The target is an SRPBCC family protein from Streptomyces.

Target sequence: MAQTSDNRIAVESLLDYTALPAPTLIARAEAVFVTVADVDDLGLWLNELGGTVHRTSAGDGLELWTLLTLTPPSRRRGRVPVRVSVPVPAGELVMDYIRAAVAA

Starting minibinder: MIKKFRVYLSEDFYYIAEVDFDNETAKVYDQNGNEVKILSAEIKPLDVLHKLVKIKFEGEKYVLFVQFDPDEDDELQKHLIFKIN

The predicted pose of the binder on its target:
Amino acid sequence: MAQTSDNRIAVESLLDYTALPAPTLIARAEAVFVTVADVDDLGLWLNELGGTVHRTSAGDGLELWTLLTLTPPSRRRGRVPVRVSVPVPAGELVMDYIRAAVAA
Amino acid sequence: MIKKFRVYLSEDFYYIAEVDFDNETAKVYDQNGNEVKILSAEIKPLDVLHKLVKIKFEGEKYVLFVQFDPDEDDELQKHLIFKIN
Repeated sequence: MAQTSDNRIAVESLLDYTALPAPTLIARAEAVFVTVADVDDLGLWLNELGGTVHRTSAGDGLELWTLLTLTPPSRRRGRVPVRVSVPVPAGELVMDYIRAAVAA
Repeated sequence: MIKKFRVYLSEDFYYIAEVDFDNETAKVYDQNGNEVKILSAEIKPLDVLHKLVKIKFEGEKYVLFVQFDPDEDDELQKHLIFKIN
């Protein structure tokens, strides 16, 4: 519970100064999980924090795209793992910089 | 556990989907509280926190992408909605 609260605070602090979209957010001890509205919003997280994008088939012409990333280093805290997820329709045009981050 | 989701067709027009994740069933209600007949409902887990809730009703297929924490009692605002053509 204390680690979960620390993780939530770390990510909420990040959101206060970056304006990253986080319409849903669940903090857990192992990571903070964010779901965004579309792949372009996942791209904002990628541009800010870097990381790698993983794709999983979700059926019905949908894929789940998940960015695995970390909060920035800080003097008082280690980096917190962040997973940013979005369902993406098959065949949706995705900007090149986002596609370049997709793991093979 | 039962969670409710607003399924918007437009800014002012929505249904309420009442999803029972334990029994893997769903009910749909209009804005007046009247139950709407559904053709099918399916819950598909994707990962530790994410599920798809697929509901067919009114000649359309709706997919709710739900960020779900089984330990959390909060029932709202943890989903995205996709209408599948």

All structures and changes in binding described here were predicted, not measured.

The first design made the binder changes Leu46→Asp/Leu52→Trp/Lys54→Thr, and the binding call was a predicted loss against the starting sequence, our initial reference. Neither settled into a reliable position on the target, so there were no contacts to explain the difference.

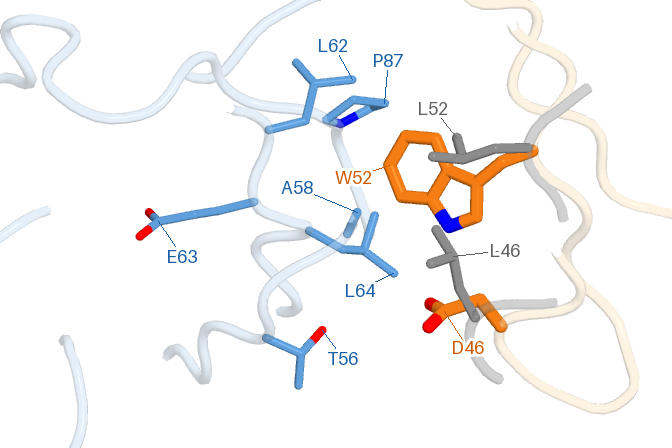
Leu52→Trp and Leu46→Asp near the target's Thr56, Ala58 and Leu64, with old side chains gray, new ones orange and target residues blue. Throughout, dashed lines are the polar contacts of just the one model drawn; only those that persist from model to model count as bonds in the text.

Leu49→Asp/Phe65→Asn/Ile84→Arg also diminished predicted affinity. Three hydrophobic side chains became polar or charged, which may have removed useful surface, but the placement remained too uncertain to tell.

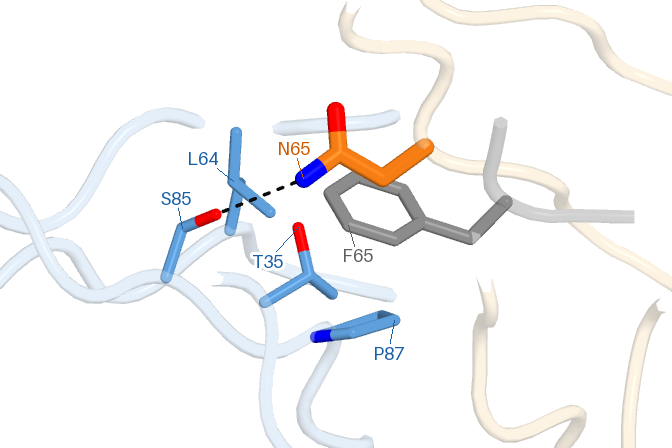
Phe65→Asn with the target's Thr35, Leu64 and Pro87.

Leu52→Val/Lys78→Pro/Leu80→Phe was a strongly affinity-enhancing change in the prediction, and it became the reference. The binder now had a defined pose. Phe80, on a strand, lay against the target's Thr35, Ala37 and Pro87, while Val52 only grazed the target's Ala58 and Pro78, in a loop, made no lasting contact. A broad aromatic ring plausibly suited those small side chains, although the other two changes may have helped by shaping the binder.

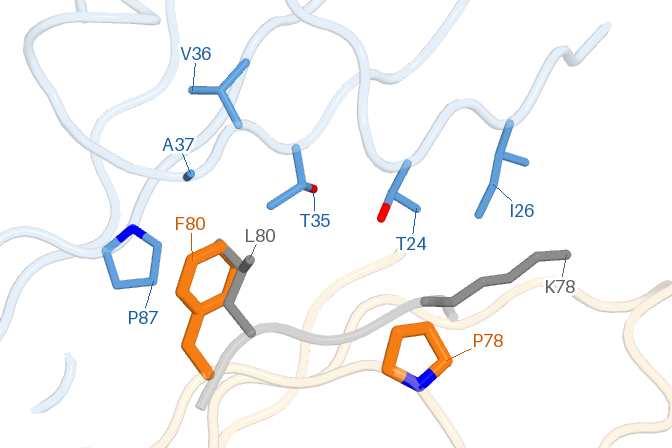
Leu80→Phe and Lys78→Pro with the target's Thr24, Thr35, Ala37 and Pro87.

Lys44→Arg/Phe65→Tyr/Asp69→Val likely disfavored complex formation by a wide margin, and the pose became uncertain. In the reference, Lys44 had brushed the target's Ala58 and Asp69 had rested against its Ile26. Phe65 had covered a nonpolar patch formed by the target's Ala58, Leu62, Leu64 and Pro87, where tyrosine's hydroxyl might have been buried without a partner.

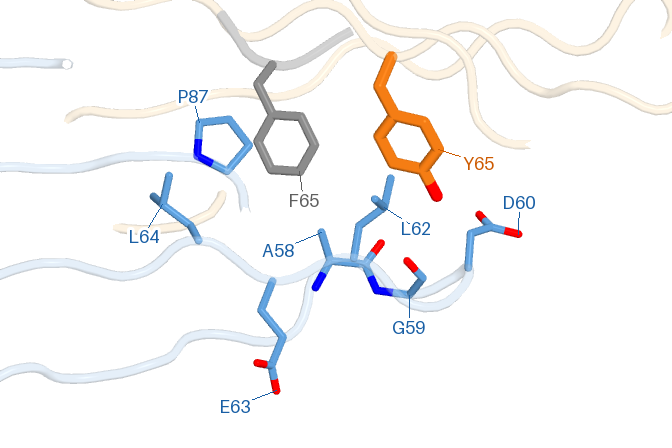
Phe65→Tyr, laid onto the earlier design's pose, with the target's Ala58, Leu62, Leu64 and Pro87.

The Leu46→Asn/Phe65→Leu/Phe82→Glu design was expected to bind far less tightly than the reference. Leu46 had reached from a loop to the target's Thr56, Ala58 and Leu64, and Phe82 had sat against its Leu62, Pro87 and Pro89. Putting an amide and a charge at these sites while shrinking Phe65 probably stripped away much of the hydrophobic contact, and no clear pose remained.

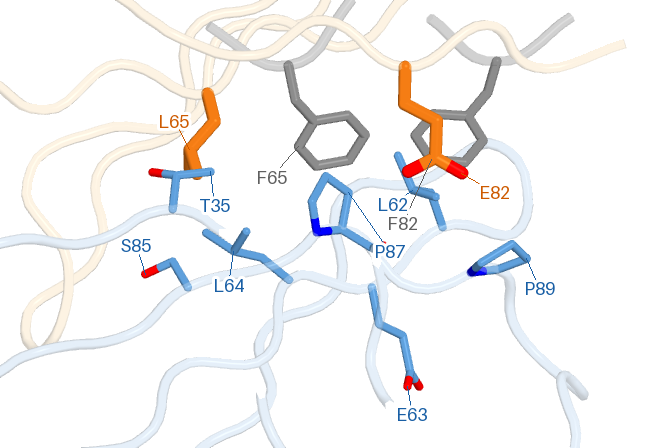
Phe65→Leu and Phe82→Glu with the target's Leu62, Leu64, Pro87 and Pro89.

For Leu46→Tyr/Val63→Ala/Ile84→His, the call was a large predicted loss, again without a dependable pose. Val63 and Ile84 had both touched the target's Leu62, with Ile84 also meeting its Asp60. Alanine and histidine offered less nonpolar cover for that leucine, and tyrosine may have fitted poorly into the space Leu46 had occupied.

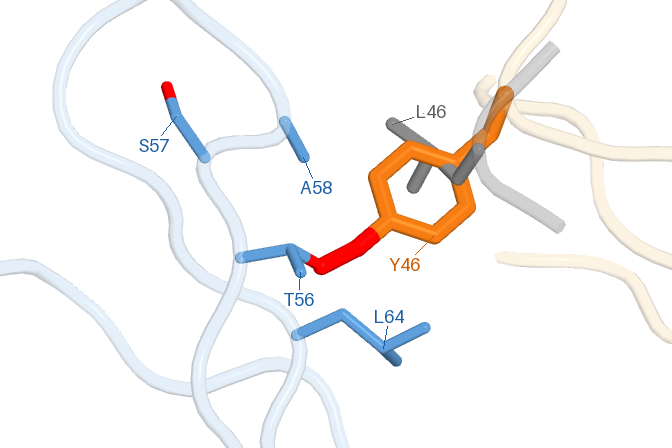
Leu46→Tyr with the target's Thr56, Ala58 and Leu64.

With Leu46→Phe/Lys54→Tyr/Phe65→Tyr, computed affinity fell sharply and the binder could not be placed. Lys54 had formed a salt bridge with the target's Asp60 and a hydrogen bond to the backbone of its Ala58. Tyrosine could not supply that charge, and three enlarged side chains may also have crowded the area around Ala58.

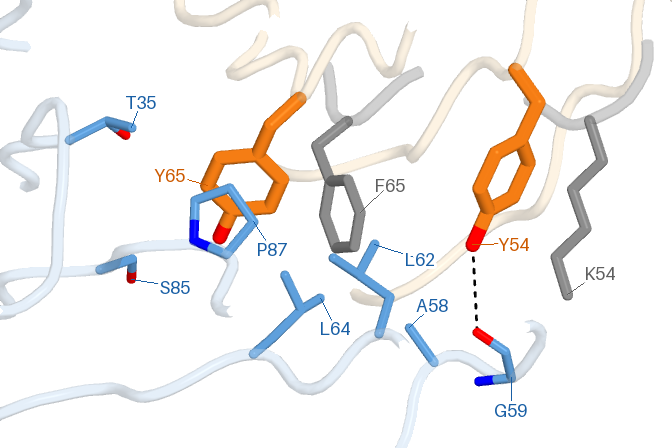
Phe65→Tyr and Lys54→Tyr with the target's Ala58, Leu62, Leu64 and Pro87.

Lys54→Leu/Lys61→Ala/Phe80→Leu was modelled as strongly affinity-reducing, with no settled arrangement. It removed both lysines that had paired with the target's Asp60, along with the ring beside the target's Thr35, Ala37 and Pro87. Either loss could have been responsible.

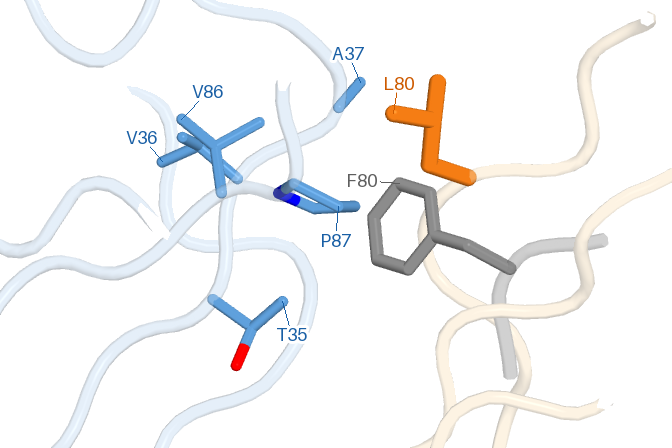
Phe80→Leu with the target's Thr35, Ala37 and Pro87.

Lys54→Met/Gln67→His/Phe80→Tyr likely worked heavily against complex formation, and it too lacked a reliable pose. Methionine kept much of lysine's reach but none of its charge. Gln67 had hydrogen-bonded to the target's Thr35 and leaned on its Ile26, contacts that a rigid histidine ring might not reproduce. Tyrosine preserved the ring at position 80 but added a hydroxyl to accommodate.

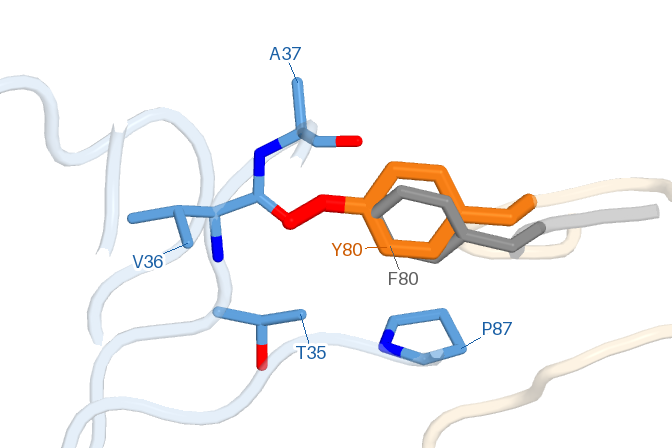
Phe80→Tyr with the target's Thr35, Ala37 and Pro87.

Leu46→Val/Leu49→Phe/Phe65→His was expected to bind much more weakly than the reference, and its position was unresolved. Leu49 had nestled against the target's Ile26, Arg28 and Phe33. All three new side chains were broadly similar to the old, but valine was shorter, phenylalanine bulkier and histidine more polar, suggesting that a rough resemblance was not enough.

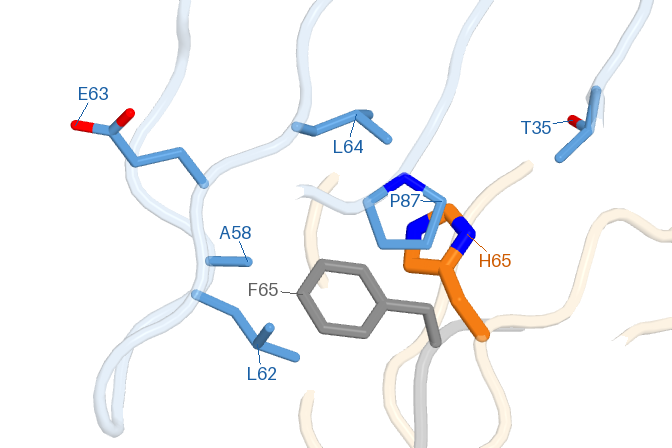
Phe65→His with the target's Ala58, Leu62, Leu64 and Pro87.

The call for Leu46→Gly/His50→Gln/Lys54→Thr was a large predicted loss. This time a pose survived. Gly46 only skimmed the target's Leu64, and Thr54 lost both of lysine's polar bonds, leaving a faint touch on the target's Asp60. His50 had hydrogen-bonded to the target's Thr35 and contacted its Leu64, whereas Gln50 bonded to its Ser85 instead.

Elsewhere, the binder's Asp47 gained a salt bridge to the target's Arg83, and Gln67 gained side-by-side contact and a backbone hydrogen bond with the target's Phe33. However, Leu49 left the target's Ile26 and Phe80 left its Pro87. The new interactions apparently could not make up for those lost.

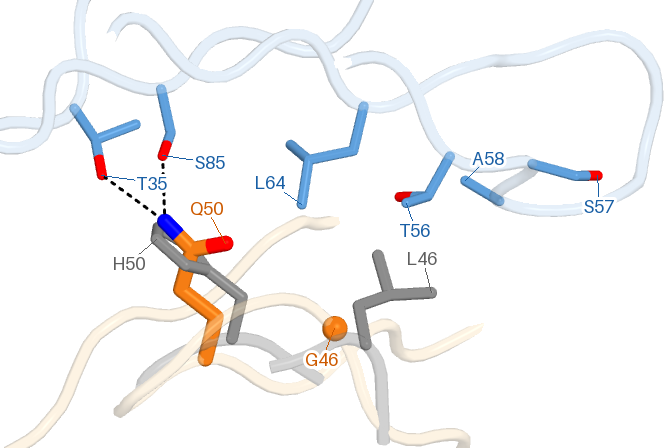
His50→Gln and Leu46→Gly with the target's Thr35, Ala58, Leu64 and Ser85.

Predicted affinity dropped steeply with Lys54→Phe/Asp69→Glu/Phe82→Leu, and the pose dissolved again. The design gave up one charge pair with the target's Asp60, lengthened the acid beside its Ile26 and removed the ring next to its Pro87 and Pro89. Prolines often stack well against aromatic rings, so leucine may have been a poor substitute.

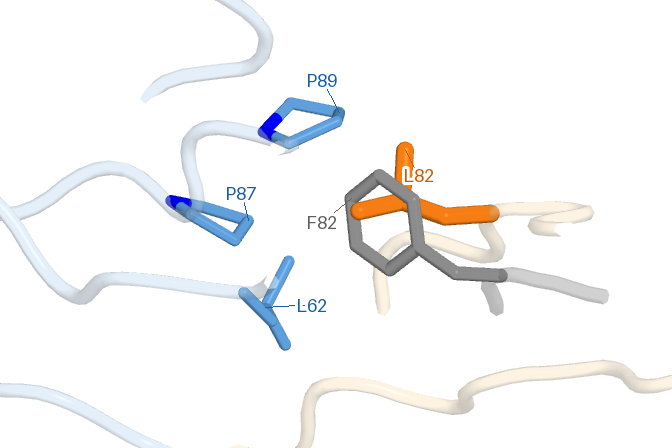
Phe82→Leu with the target's Leu62, Pro87 and Pro89.

Lys54→Ser/Phe65→Tyr/Phe82→Leu was another strongly affinity-reducing change in the prediction, leaving no trustworthy pose. Serine could hydrogen-bond, but was too short and uncharged to imitate Lys54. Both phenylalanines around the target's Leu62 and Pro87 changed as well, so the costs could not be separated.

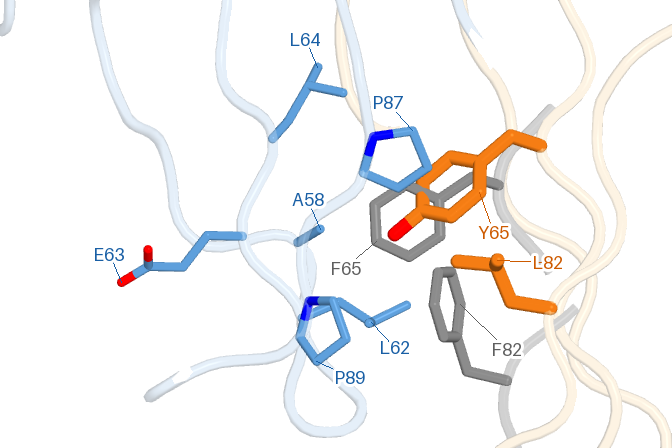
Phe65→Tyr and Phe82→Leu with the target's Leu62, Leu64, Pro87 and Pro89.

Gln67→Pro/Leu76→Phe/Ile84→Leu likely favored complex formation, and it became the new reference. Pro67 traded glutamine's hydrogen bond to the target's Thr35 and contact with its Ile26 for a fit against its Thr24 and Thr35. Position 76 had no steady contact before or after, and Leu84 still met the target's Asp60 but no longer its Leu62. Meanwhile, the backbone of the binder's Val48 gained a hydrogen bond to the target's Arg28, as Leu49 lost contact with that arginine. Proline may have subtly reseated the binder, though its effect was not isolated.

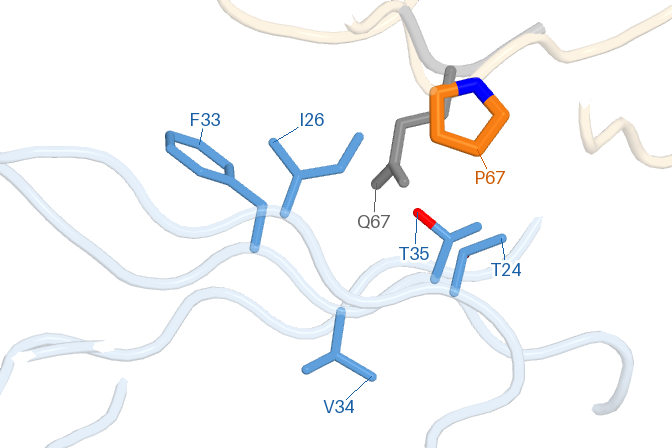
Gln67→Pro with the target's Thr24, Ile26 and Thr35.

Val48→Phe/Pro78→Ala/Phe82→Leu was expected to bind far less tightly than this reference. Phe48 still touched the target's Phe33 but lost the backbone bond to its Arg28. Leu82 kept the target's Leu62 while losing both Pro87 and Pro89, consistent with a ring being needed to span all three. Ala78, like the proline before it, only grazed the target's Thr24.

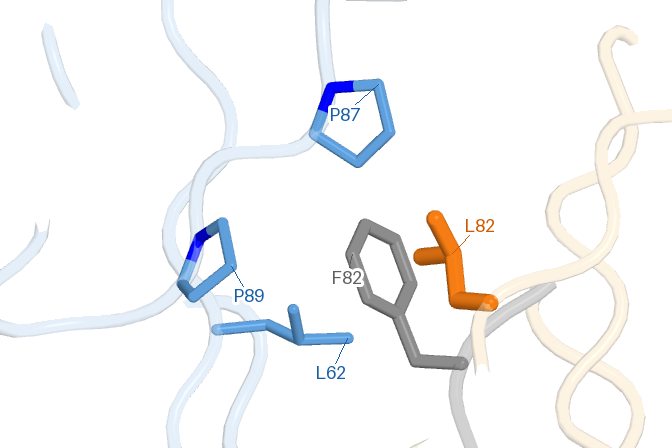
Phe82→Leu with the target's Leu62, Pro87 and Pro89.

For Lys44→Glu/Glu58→Lys/Pro67→Gln, the call was a large predicted loss. The charge reversals changed little directly: Glu44 picked up a light touch on the target's Ala58, and the binder's position 58 still had no stable contact. Gln67 hydrogen-bonded to the target's Thr24 and Thr35 and regained its Ile26. Leu49 returned to the target's Arg28, while Val48 lost its backbone bond there. That bond had thus come and gone with Pro67, hinting at a link, although the altered charges may also have mattered.

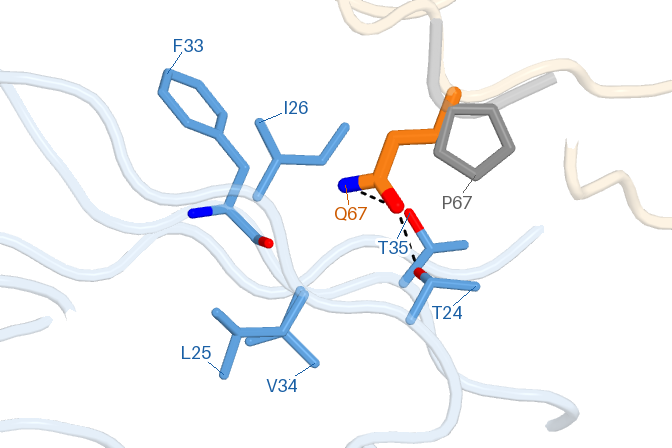
Pro67→Gln with the target's Thr24, Ile26 and Thr35.

The best design overall carried Leu52→Val/Lys78→Pro/Leu80→Phe together with Gln67→Pro/Leu76→Phe/Ile84→Leu. It had a confident modelled interface and was predicted to bind far better than the start.

Final sequence: MIKKFRVYLSEDFYYIAEVDFDNETAKVYDQNGNEVKILSAEIKPLDVLHKVVKIKFEGEKYVLFVPFDPDEDDEFQPHFIFKLN

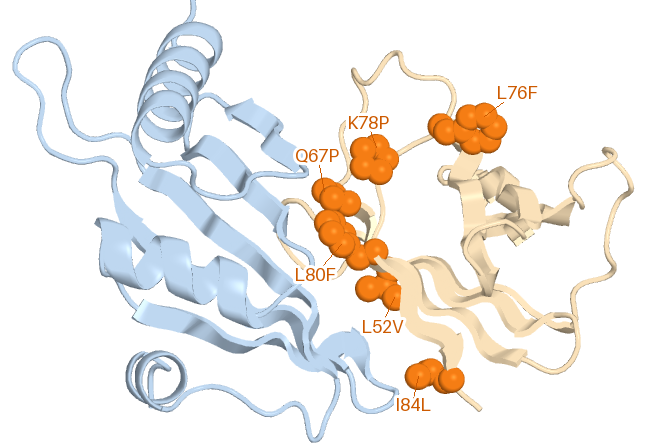
The final complex, with the target pale blue, the binder pale orange and side chains that differ from the start as orange spheres.

Since changes always came in groups, the lessons for single positions are inferences. The predictions favored well-fitted hydrophobic cover of the target's strands: binder Phe65 over Ala58, Leu62, Leu64 and Pro87, Phe82 over Leu62, Pro87 and Pro89, and Phe80 over Thr35, Val36, Ala37 and Pro87. Around these rings, they favored Leu46 beside the target's Thr56, Ala58 and Leu64, Val48 and Leu49 by its Phe33, and a compact Pro67 against its Thr24 and Thr35.

The favored polar contacts were positive charges at binder positions 54 and 61 for the target's Asp60, His50 for its Thr35, and the Val48 backbone for its Arg28. The predictions argued against shrinking the three phenylalanines or making them more polar, resizing Leu46, removing the charge at Lys54, or trading close nonpolar contact for extra hydrogen bonds.